The target was a UPF0158 family protein from Flavobacteriaceae.

Target sequence: MKVSKSILNKIAQELDCGNTCYYNTKTDEIISIPYFSDMWDEDDFKEAFEIELKQVKKQKKDLIKLEGLESFESFKIMEQFVGQLPDEALKGELEFVLANKKPFQKFKYLVEESNFRTNWFEFKQNALEKIVE

Starting binder sequence: MLEEIEKAGKKLIESFKSVGAVPETQAEIYAENFSRLVKVKLKKVKKAEKTKSKAKVKKIVKKTVKQLKKQGKKIKDRMRNGDNN

Predicted complex (target, then binder):
């Protein structure tokens, strides 16, 4: 089964935000539900996403559940990006950061301040889309 | 009193757009999800206005604004950190 590029793009973005995505194979539509955690009051969460929660329950038979990457998978994508970087100075800085405490936060911060911010977003997006396929 | 909640919500949503650690499309996803929470909070305060004293409503509004600020900070931290590492 092949999913269109635009739908893959949307699923990957939702998953990268930590949301659970449900893909309806019959309608080609997506239902996204944020990950519930201590960040949300449970009653507020249920009310805010009541429509989506009901849709998932109603359409369950047609839905494929898609969940985000585990930390080791995300870390591997970061290593792959660093491995193909043409800038040796930034490459060295990112390799150091990935070997130390709080690697995800520090990686994002350094890349955000670099000329490669957009390249990272595109690289990660492409990696996520391939996993979702 | 509802204006305080709306103002706090709008300010926090705008601040999501300045988090450079994520693409703008993802900042919009976080903002939309948060705006739904703001709407739920506004609905609950409107209900309290109909049934409770002005002093109690004012206390609820203050608590709600504090909760929104706390939740907004957690969302921005998630944008910057991604995973919990």
């Amino acid at each position: 089964m092949k999913v269109s590029k635009s739908i893959l793009n949307k699923i990957a973005q939702e998953l990268d935000c930590g949301n659970t995505c449900y893909y309806n194979t019959k309608t080609d539509e997506i239902i996204s539900i944020p990950y519930f955690s201590d960040m949300w009051d449970e009653d507020d969460f249920k009310e805010a996403f009541e429509i989506e929660l009901k849709q998932v329950k109603k359409q369950k038979k047609d839905l494929i559940k898609l969940e985000g990457l585990e930390s080791f998978e995300s870390f591997k994508i970061m290593e792959q990006f660093v491995g193909q970087l043409p800038d040796e100075a930034l490459k060295g800085e990112l390799e150091f950061v990935l070997a130390n405490k709080k690697p995800f936060q520090k990686f994002k911060y350094l890349v955000e301040e670099s000329n490669f911010r957009t390249n990272w977003f595109e690289f990660k997006q492409n990696a996520l889309e391939k996993i979702v396929e | 009193m509802l204006e305080e909640i709306e103002k706090a919500g709008k300010k926090l949503i705008e601040s999501f757009k300045s988090v450079g650690a994520v693409p703008e499309t993802q900042a919009e996803i976080y903002a939309e999800n948060f705006s739904r929470l703001v709407k739920v909070k506004l609905k609950k305060v409107k209900k309290a206005e109909k049934t409770k004293s002005k002093a109690k409503v004012k206390k609820i509004v203050k608590k709600t604004v504090k909760q929104l600020k706390k939740q907004g900070k957690k969302i921005k931290d998630r944008m910057r950190n991604g995973d919990n590492n």

Every structure and every effect on binding described here came from computational prediction, not from measurement.

## Trial 1: P23M/N33F/G82Q

In the starting binder, loop residue P23 rested on target F121, N33 in helix 2 lay against target P34 and F49, and G82 in the tail grazed target K108. P23M/N33F/G82Q was predicted to weaken binding and was dropped. F33 added target F45 and Q82 settled against target K108, but M23 let go of target F121, and binder G20 and V22 lost their backbone hydrogen bonds to target R117. Loosening that loop may have outweighed the gains.

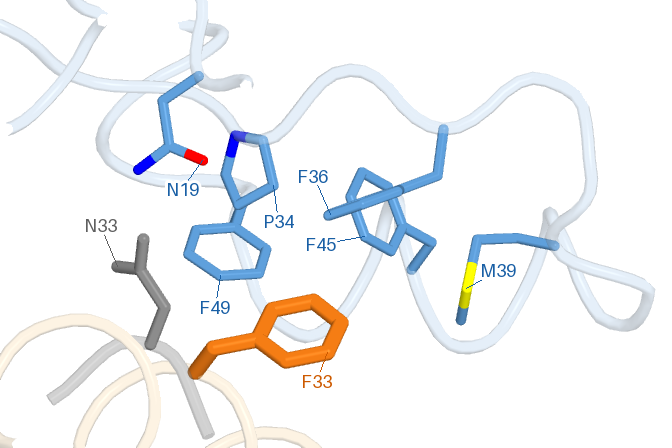
N33F near target P34, F45 and F49, with the old side chain gray, the new one orange and target residues blue. In every panel, a dashed line is a polar contact in that particular model; the discussion ignores those that don't recur across predictions.

## Trial 2: A21F/V22I/L37F

Next came A21F/V22I/L37F. Binder A21 had only skimmed the target, V22 had bonded through its backbone to target R117, and L37 in helix 2 had touched target W40 and D44. Predicted binding was essentially unchanged, so the starting design stayed. F21 spread over target K108, Y109 and E112, and F37 added target F45 and F49, while I22 lost the hydrogen bond. More aromatic contact brought no net gain here.

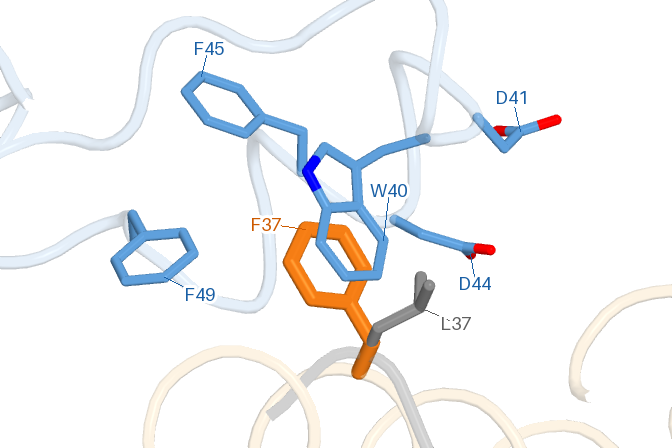
L37F beside target W40, D44, F45 and F49.

## Trial 3: R80W/N85M

R80W/N85M altered two loosely engaged binder residues: R80 in helix 3, near target Q105 and K108, and the terminal N85, near target S71 and F104. Computed binding held about level, and neither was kept. W80 lay against target K108 and Y109, but binder N81 lost its hydrogen bond to target Q105, perhaps an even trade.

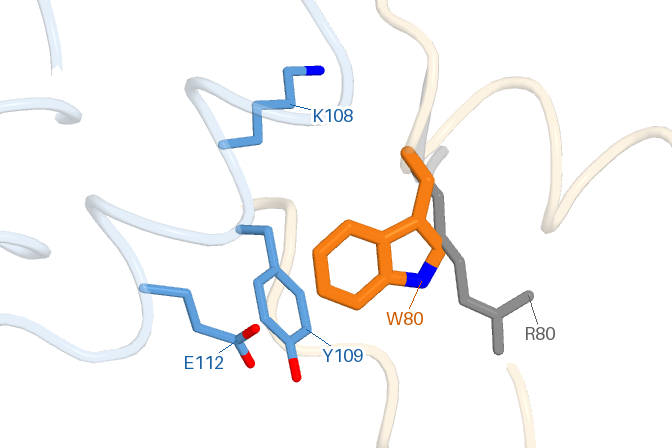
R80W with target K108, Y109 and E112.

## Trial 4: R36K/D83I/N84H

Binder R36, in helix 2, touched target A48 and F49 and formed a salt bridge with target E52. In the tail, D83 hydrogen-bonded to target S74, and N84 had no lasting partner. With R36K/D83I/N84H, computed binding went up, making this the best design so far.

K36 kept the salt bridge, and I83 met target G18. H84 nestled against target E70, S71 and F104, hydrogen-bonding to target S71, S74 and the L69 backbone. Histidine offers both a flat ring and polar nitrogens, which plausibly suited this mixed patch, though its effect was not isolated.

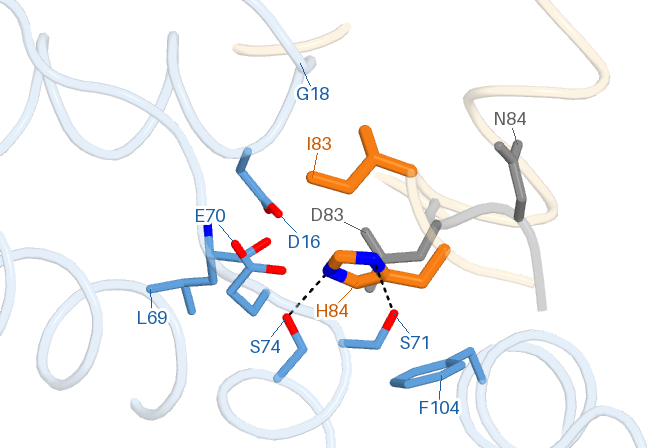
N84H and D83I among target G18, L69, S71, S74 and F104.

## Trial 5: A21S/Y30F/Q71V

Before A21S/Y30F/Q71V, binder A21 brushed target E112, while Y30 in helix 2 and Q71 in helix 3 hydrogen-bonded to the target backbone at C17 and M39, respectively. The set made little difference to predicted binding and was left behind. S21 gained a hydrogen bond to target E112. F30 and V71 lacked the polar groups for the old bonds, although F30 still covered target C17. Gains and losses may have cancelled.

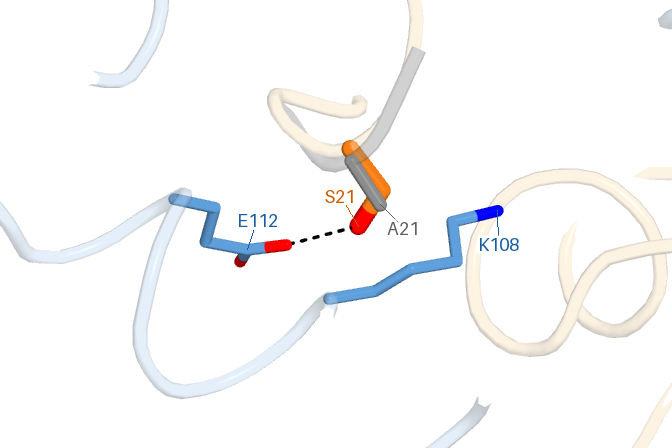
A21S next to target K108 and E112.

## Trial 6: I29L/M79Y

Binder I29, in helix 2, sat against target Q13, E14 and C17, and M79 in helix 3 made a backbone hydrogen bond to target K108. I29L/M79Y gave a far poorer predicted binder and was discarded. The binder shifted on the target: L29 left target Q13, Y79 lost the backbone bond, and hydrogen bonds to target Q13 and R117 disappeared elsewhere. Either leucine's different branching or tyrosine's bulk could have disturbed the fit.

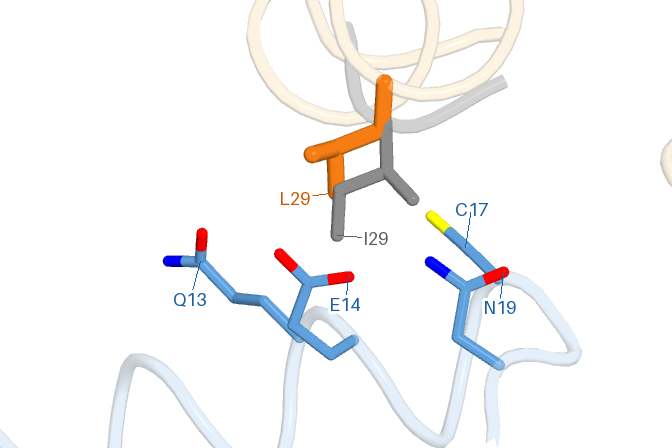
I29L with target Q13, E14, C17 and N19.

## Trial 7: K41E/R80K

K41E/R80K reversed the charge of a helix 2 lysine paired with target D44 and shortened an arginine that grazed target K108. Predicted binding scarcely moved, and the pair was not adopted. E41 now put a negative charge beside target D44, while K80 stayed peripheral. The salt bridge may have mattered little, or a new backbone bond from binder A21 to target K108 may have compensated.

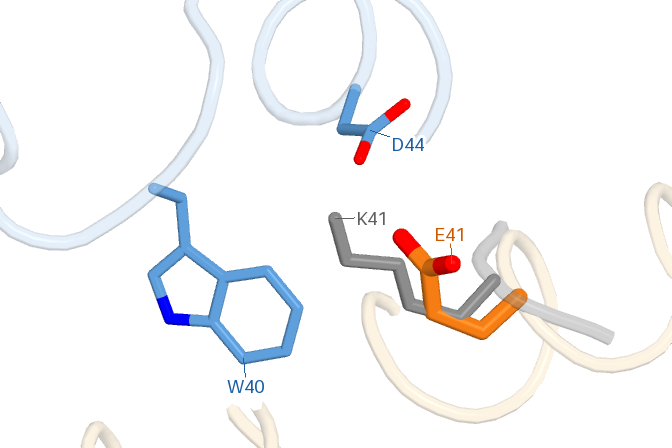
K41E beside target W40 and D44.

## Trial 8: I75M/N85S

Binder I75, in helix 3, only just reached target M39, and N85 hovered by target P103 and F104. I75M/N85S was predicted to strengthen binding, and both were carried forward. M75 leaned on target W40, which binder L37 released, while S85 remained loosely engaged. Binder A21 also gained backbone bonds to target K108 and E112. Methionine's longer, flexible chain probably suited the tryptophan ring, though either mutation could have contributed.

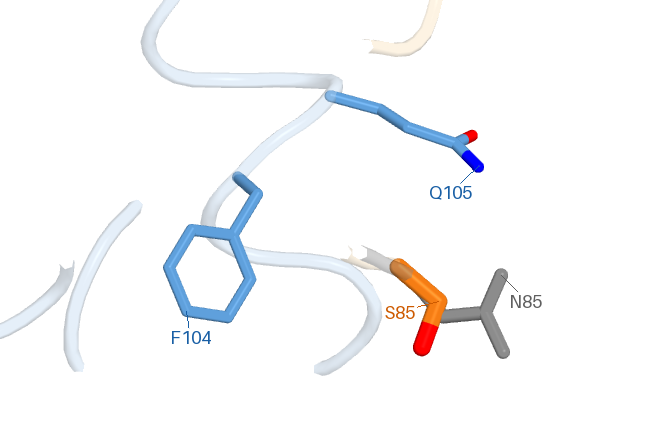
N85S near target F104 and Q105.

## Trial 9: G20K/P23A/I29V

The backbone of binder G20 bonded to target R117, P23 lay on target F121, and I29 spanned target Q13, E14 and C17. G20K/P23A/I29V reduced predicted binding and was set aside. K20 kept its backbone bond and added a salt bridge to target E113, and A23 still met target F121. V29, however, retained only target C17. The shorter side chain was a plausible cause, as was losing proline's rigidity.

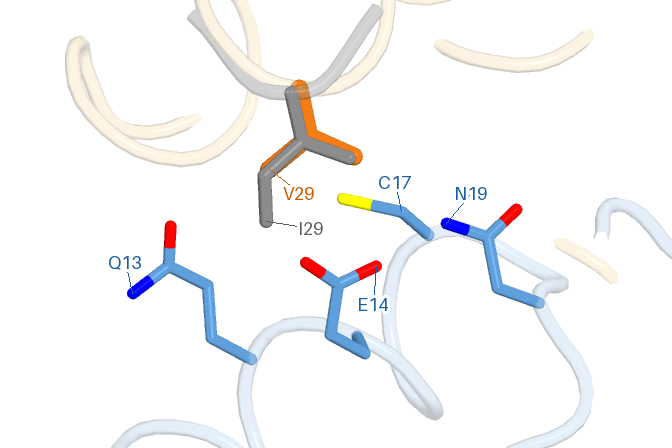
I29V with target Q13, E14 and C17.

## Trial 10: A21S/T25A

A21S/T25A changed a loop alanine whose backbone bonded to target K108 and E112, and a helix 2 threonine hydrogen-bonded to target Q13. Predicted binding improved, and this became the best design so far. S21 kept the bond to target K108, A25 rested on target Q13, and binder L37 and Q71 gained contact with target W40. Since A21S had appeared in a neutral set in trial 5, alanine's preference for helices at position 25 was an appealing but unproven explanation.

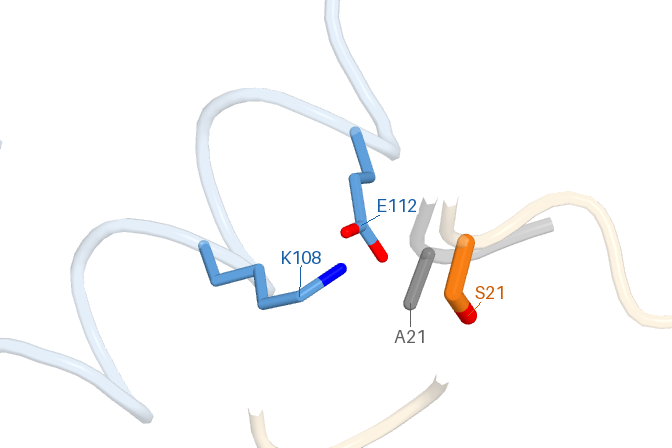
A21S alongside target K108 and E112.

## Trial 11: G20T/M79Q

Binder G20 and M79 both hydrogen-bonded through their backbones, to target R117 and K108 respectively. Under G20T/M79Q, computed binding went down, so the earlier residues stayed. Both bonds survived, and the contacts did not explain the decline. As in trial 6, a set replacing M79 had fared poorly, hinting at some structural role for its side chain.

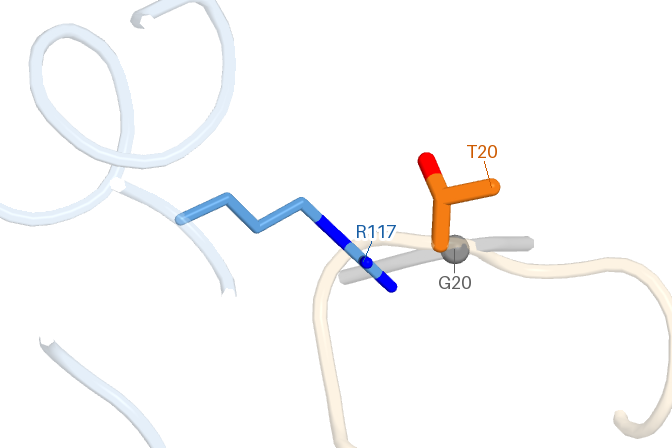
G20T beside target R117.

## Trial 12: T64S/Q71V

Both sites in T64S/Q71V lay in helix 3. T64 had no stable contact with the target, whereas Q71 bonded to the backbone of target M39 and touched target W40. The result was a better predicted binder, and both mutations were kept. V71 lay against target M39, while S64 stayed out of the interface. A small hydrophobic side chain may have suited that methionine, but Q71V had also been in trial 5's neutral set, so the accompanying residues probably mattered.

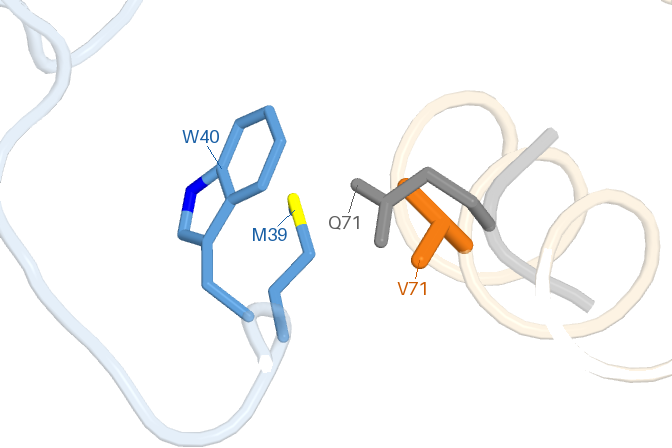
Q71V with target M39 and W40.

## Trial 13: G82N/I83F

In the binder's tail, G82 skimmed target K108 and I83 now touched target C17. G82N/I83F was expected to hurt binding and went no further. N82 hydrogen-bonded to target D16 and K108, and F83 reached target S74, M78, F104 and K124. Meanwhile, binder S21, A25 and N81 lost their respective contacts with target K108, Q13 and Q105. Accommodating a bulkier tail may have unsettled the rest of the interface.

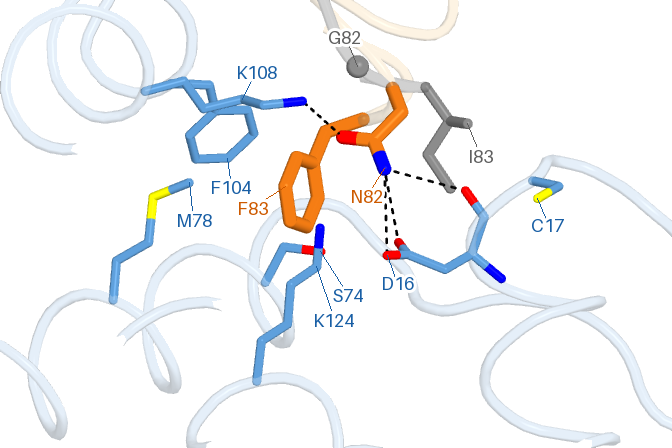
I83F and G82N among target D16, C17, M78, F104 and K108.

## Trial 14: E4D/G20K/K56A

E4D/G20K/K56A combined two positions away from the interface, in helices 1 and 3, with the loop glycine bonded to target R117. Computed binding stayed much the same, and none was retained. K20 again preserved the backbone bond and paired with target E113. Salt bridges exposed to water often add little, which may have applied here.

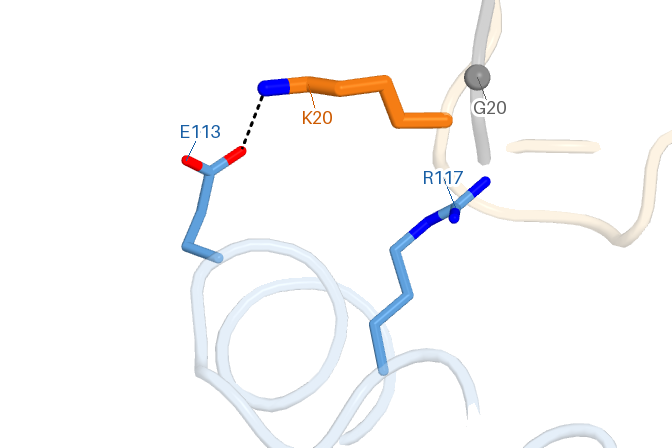
G20K near target E113 and R117.

## Trial 15: V40A/K44M

Along binder helix 2, V40 contacted target E47 and A48, and K44 lightly brushed target D44. V40A/K44M left predicted binding about where it was and was not taken up. A40 reached the same partners as valine, while M44 made no lasting contact. Neither original side chain seemed essential.

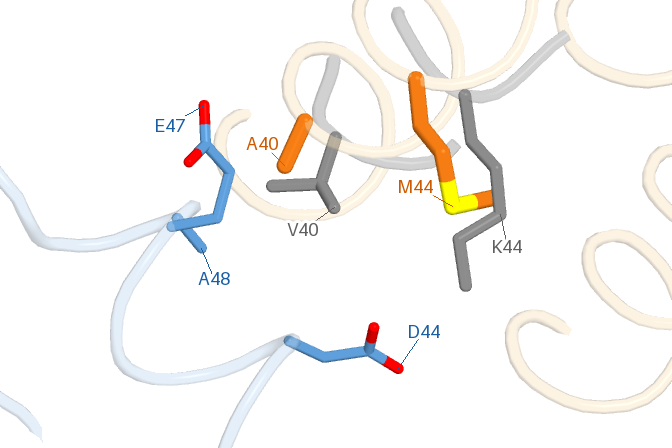
V40A and K44M with target D44, E47 and A48.

## Trial 16: Y30A/K74R

Binder Y30 covered target C17 and bonded to its backbone. K74, in helix 3, bonded to the backbone of target D38 and touched target M39. With Y30A/K74R, computed binding fell sharply, and the pair was rejected. R74 formed a salt bridge with target D38, but A30 lost touch with the target, and binder Q26 came away from target Q13. Because F30 had been tolerated in trial 5, removing the ring was the likelier cause.

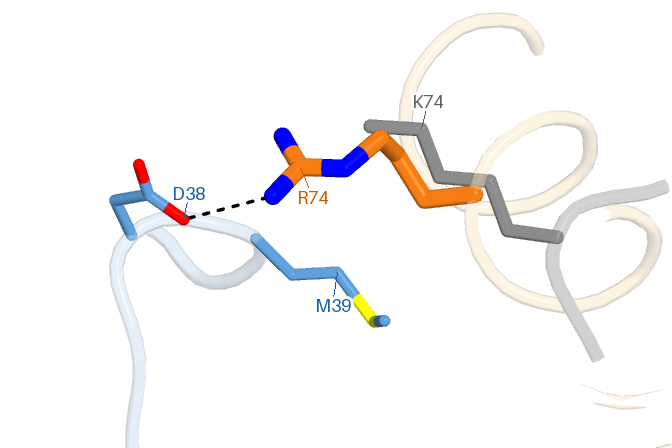
K74R beside target D38 and M39.

## Trial 17: K36Q/G82A

K36Q/G82A replaced the lysine that lay across target A48 and F49 and paired with target E52, along with the tail glycine near target K108. Predicted binding was greatly reduced, so neither was kept. Q36 held only target F49. A82 pressed on target K108, while binder N81 and I83 lost contacts. The missing positive charge may have been costly, though trial 13 had also declined with a side chain added at position 82.

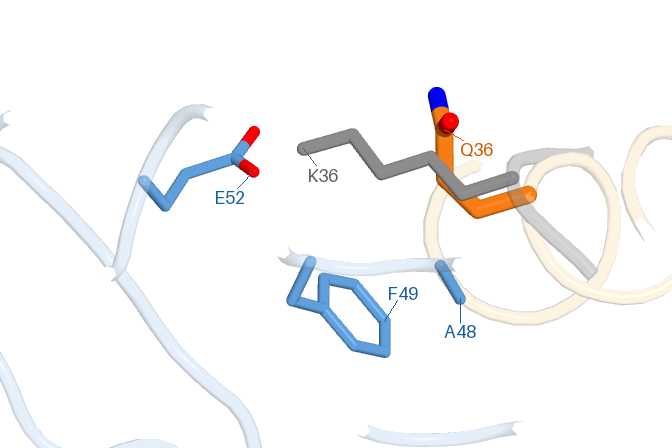
K36Q with target A48, F49 and E52.

## Trial 18: G20K/K43R

Binder G20 still bonded to target R117, and K43 in helix 2 formed a salt bridge with target E47. G20K/K43R had no clear effect on predicted binding and was not adopted. Both interactions persisted, probably because one needed only the backbone and the other a positive charge.

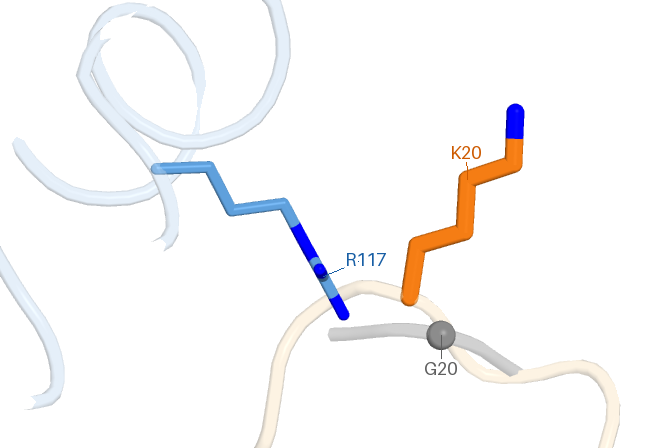
G20K next to target R117.

## The overall best design

The design from trial 12 finished best and was a far better predicted binder than the start. It carried A21S/T25A/R36K/T64S/Q71V/I75M/D83I/N84H/N85S.

Final sequence: MLEEIEKAGKKLIESFKSVGSVPEAQAEIYAENFSKLVKVKLKKVKKAEKTKSKAKVKKIVKKSVKQLKKVGKKMKDRMRNGIHS

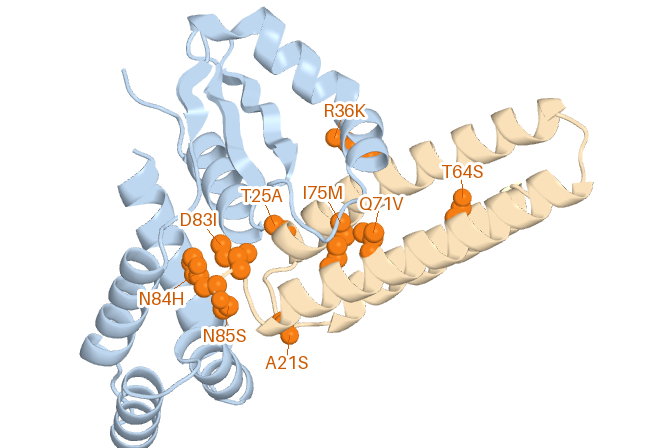
The whole final complex, with the target pale blue, the binder pale orange and side chains that differ from the start as orange spheres.

## What the predictions favored

Because mutations came in groups, these preferences remained inferences. Against target Q13 to C17, the predictions favored keeping the binder's polar Q26, branched I29 and an aromatic ring at 30, with a small alanine at 25. Further along helix 2, they favored a positive side chain at 36, lying on target F49 and reaching target E52.

Target M39 and W40 were best served by hydrophobic binder residues: L37, V71 and M75. In the tail, the favored combination was G82, I83 and H84, whose ring could both hydrogen-bond to target S71 and S74 and rest on target F104. The binder's backbone held target R117 through position 20 and target K108 through 21 and 79, while P23 covered target F121.

The predictions argued against sets that replaced binder P23, I29 or M79, removed the ring at 30, neutralized 36 or enlarged 82. Extra aromatic bulk and peripheral salt bridges brought no evident gain, and new contacts tended not to repay the loss of those around target Q13, C17 and R117.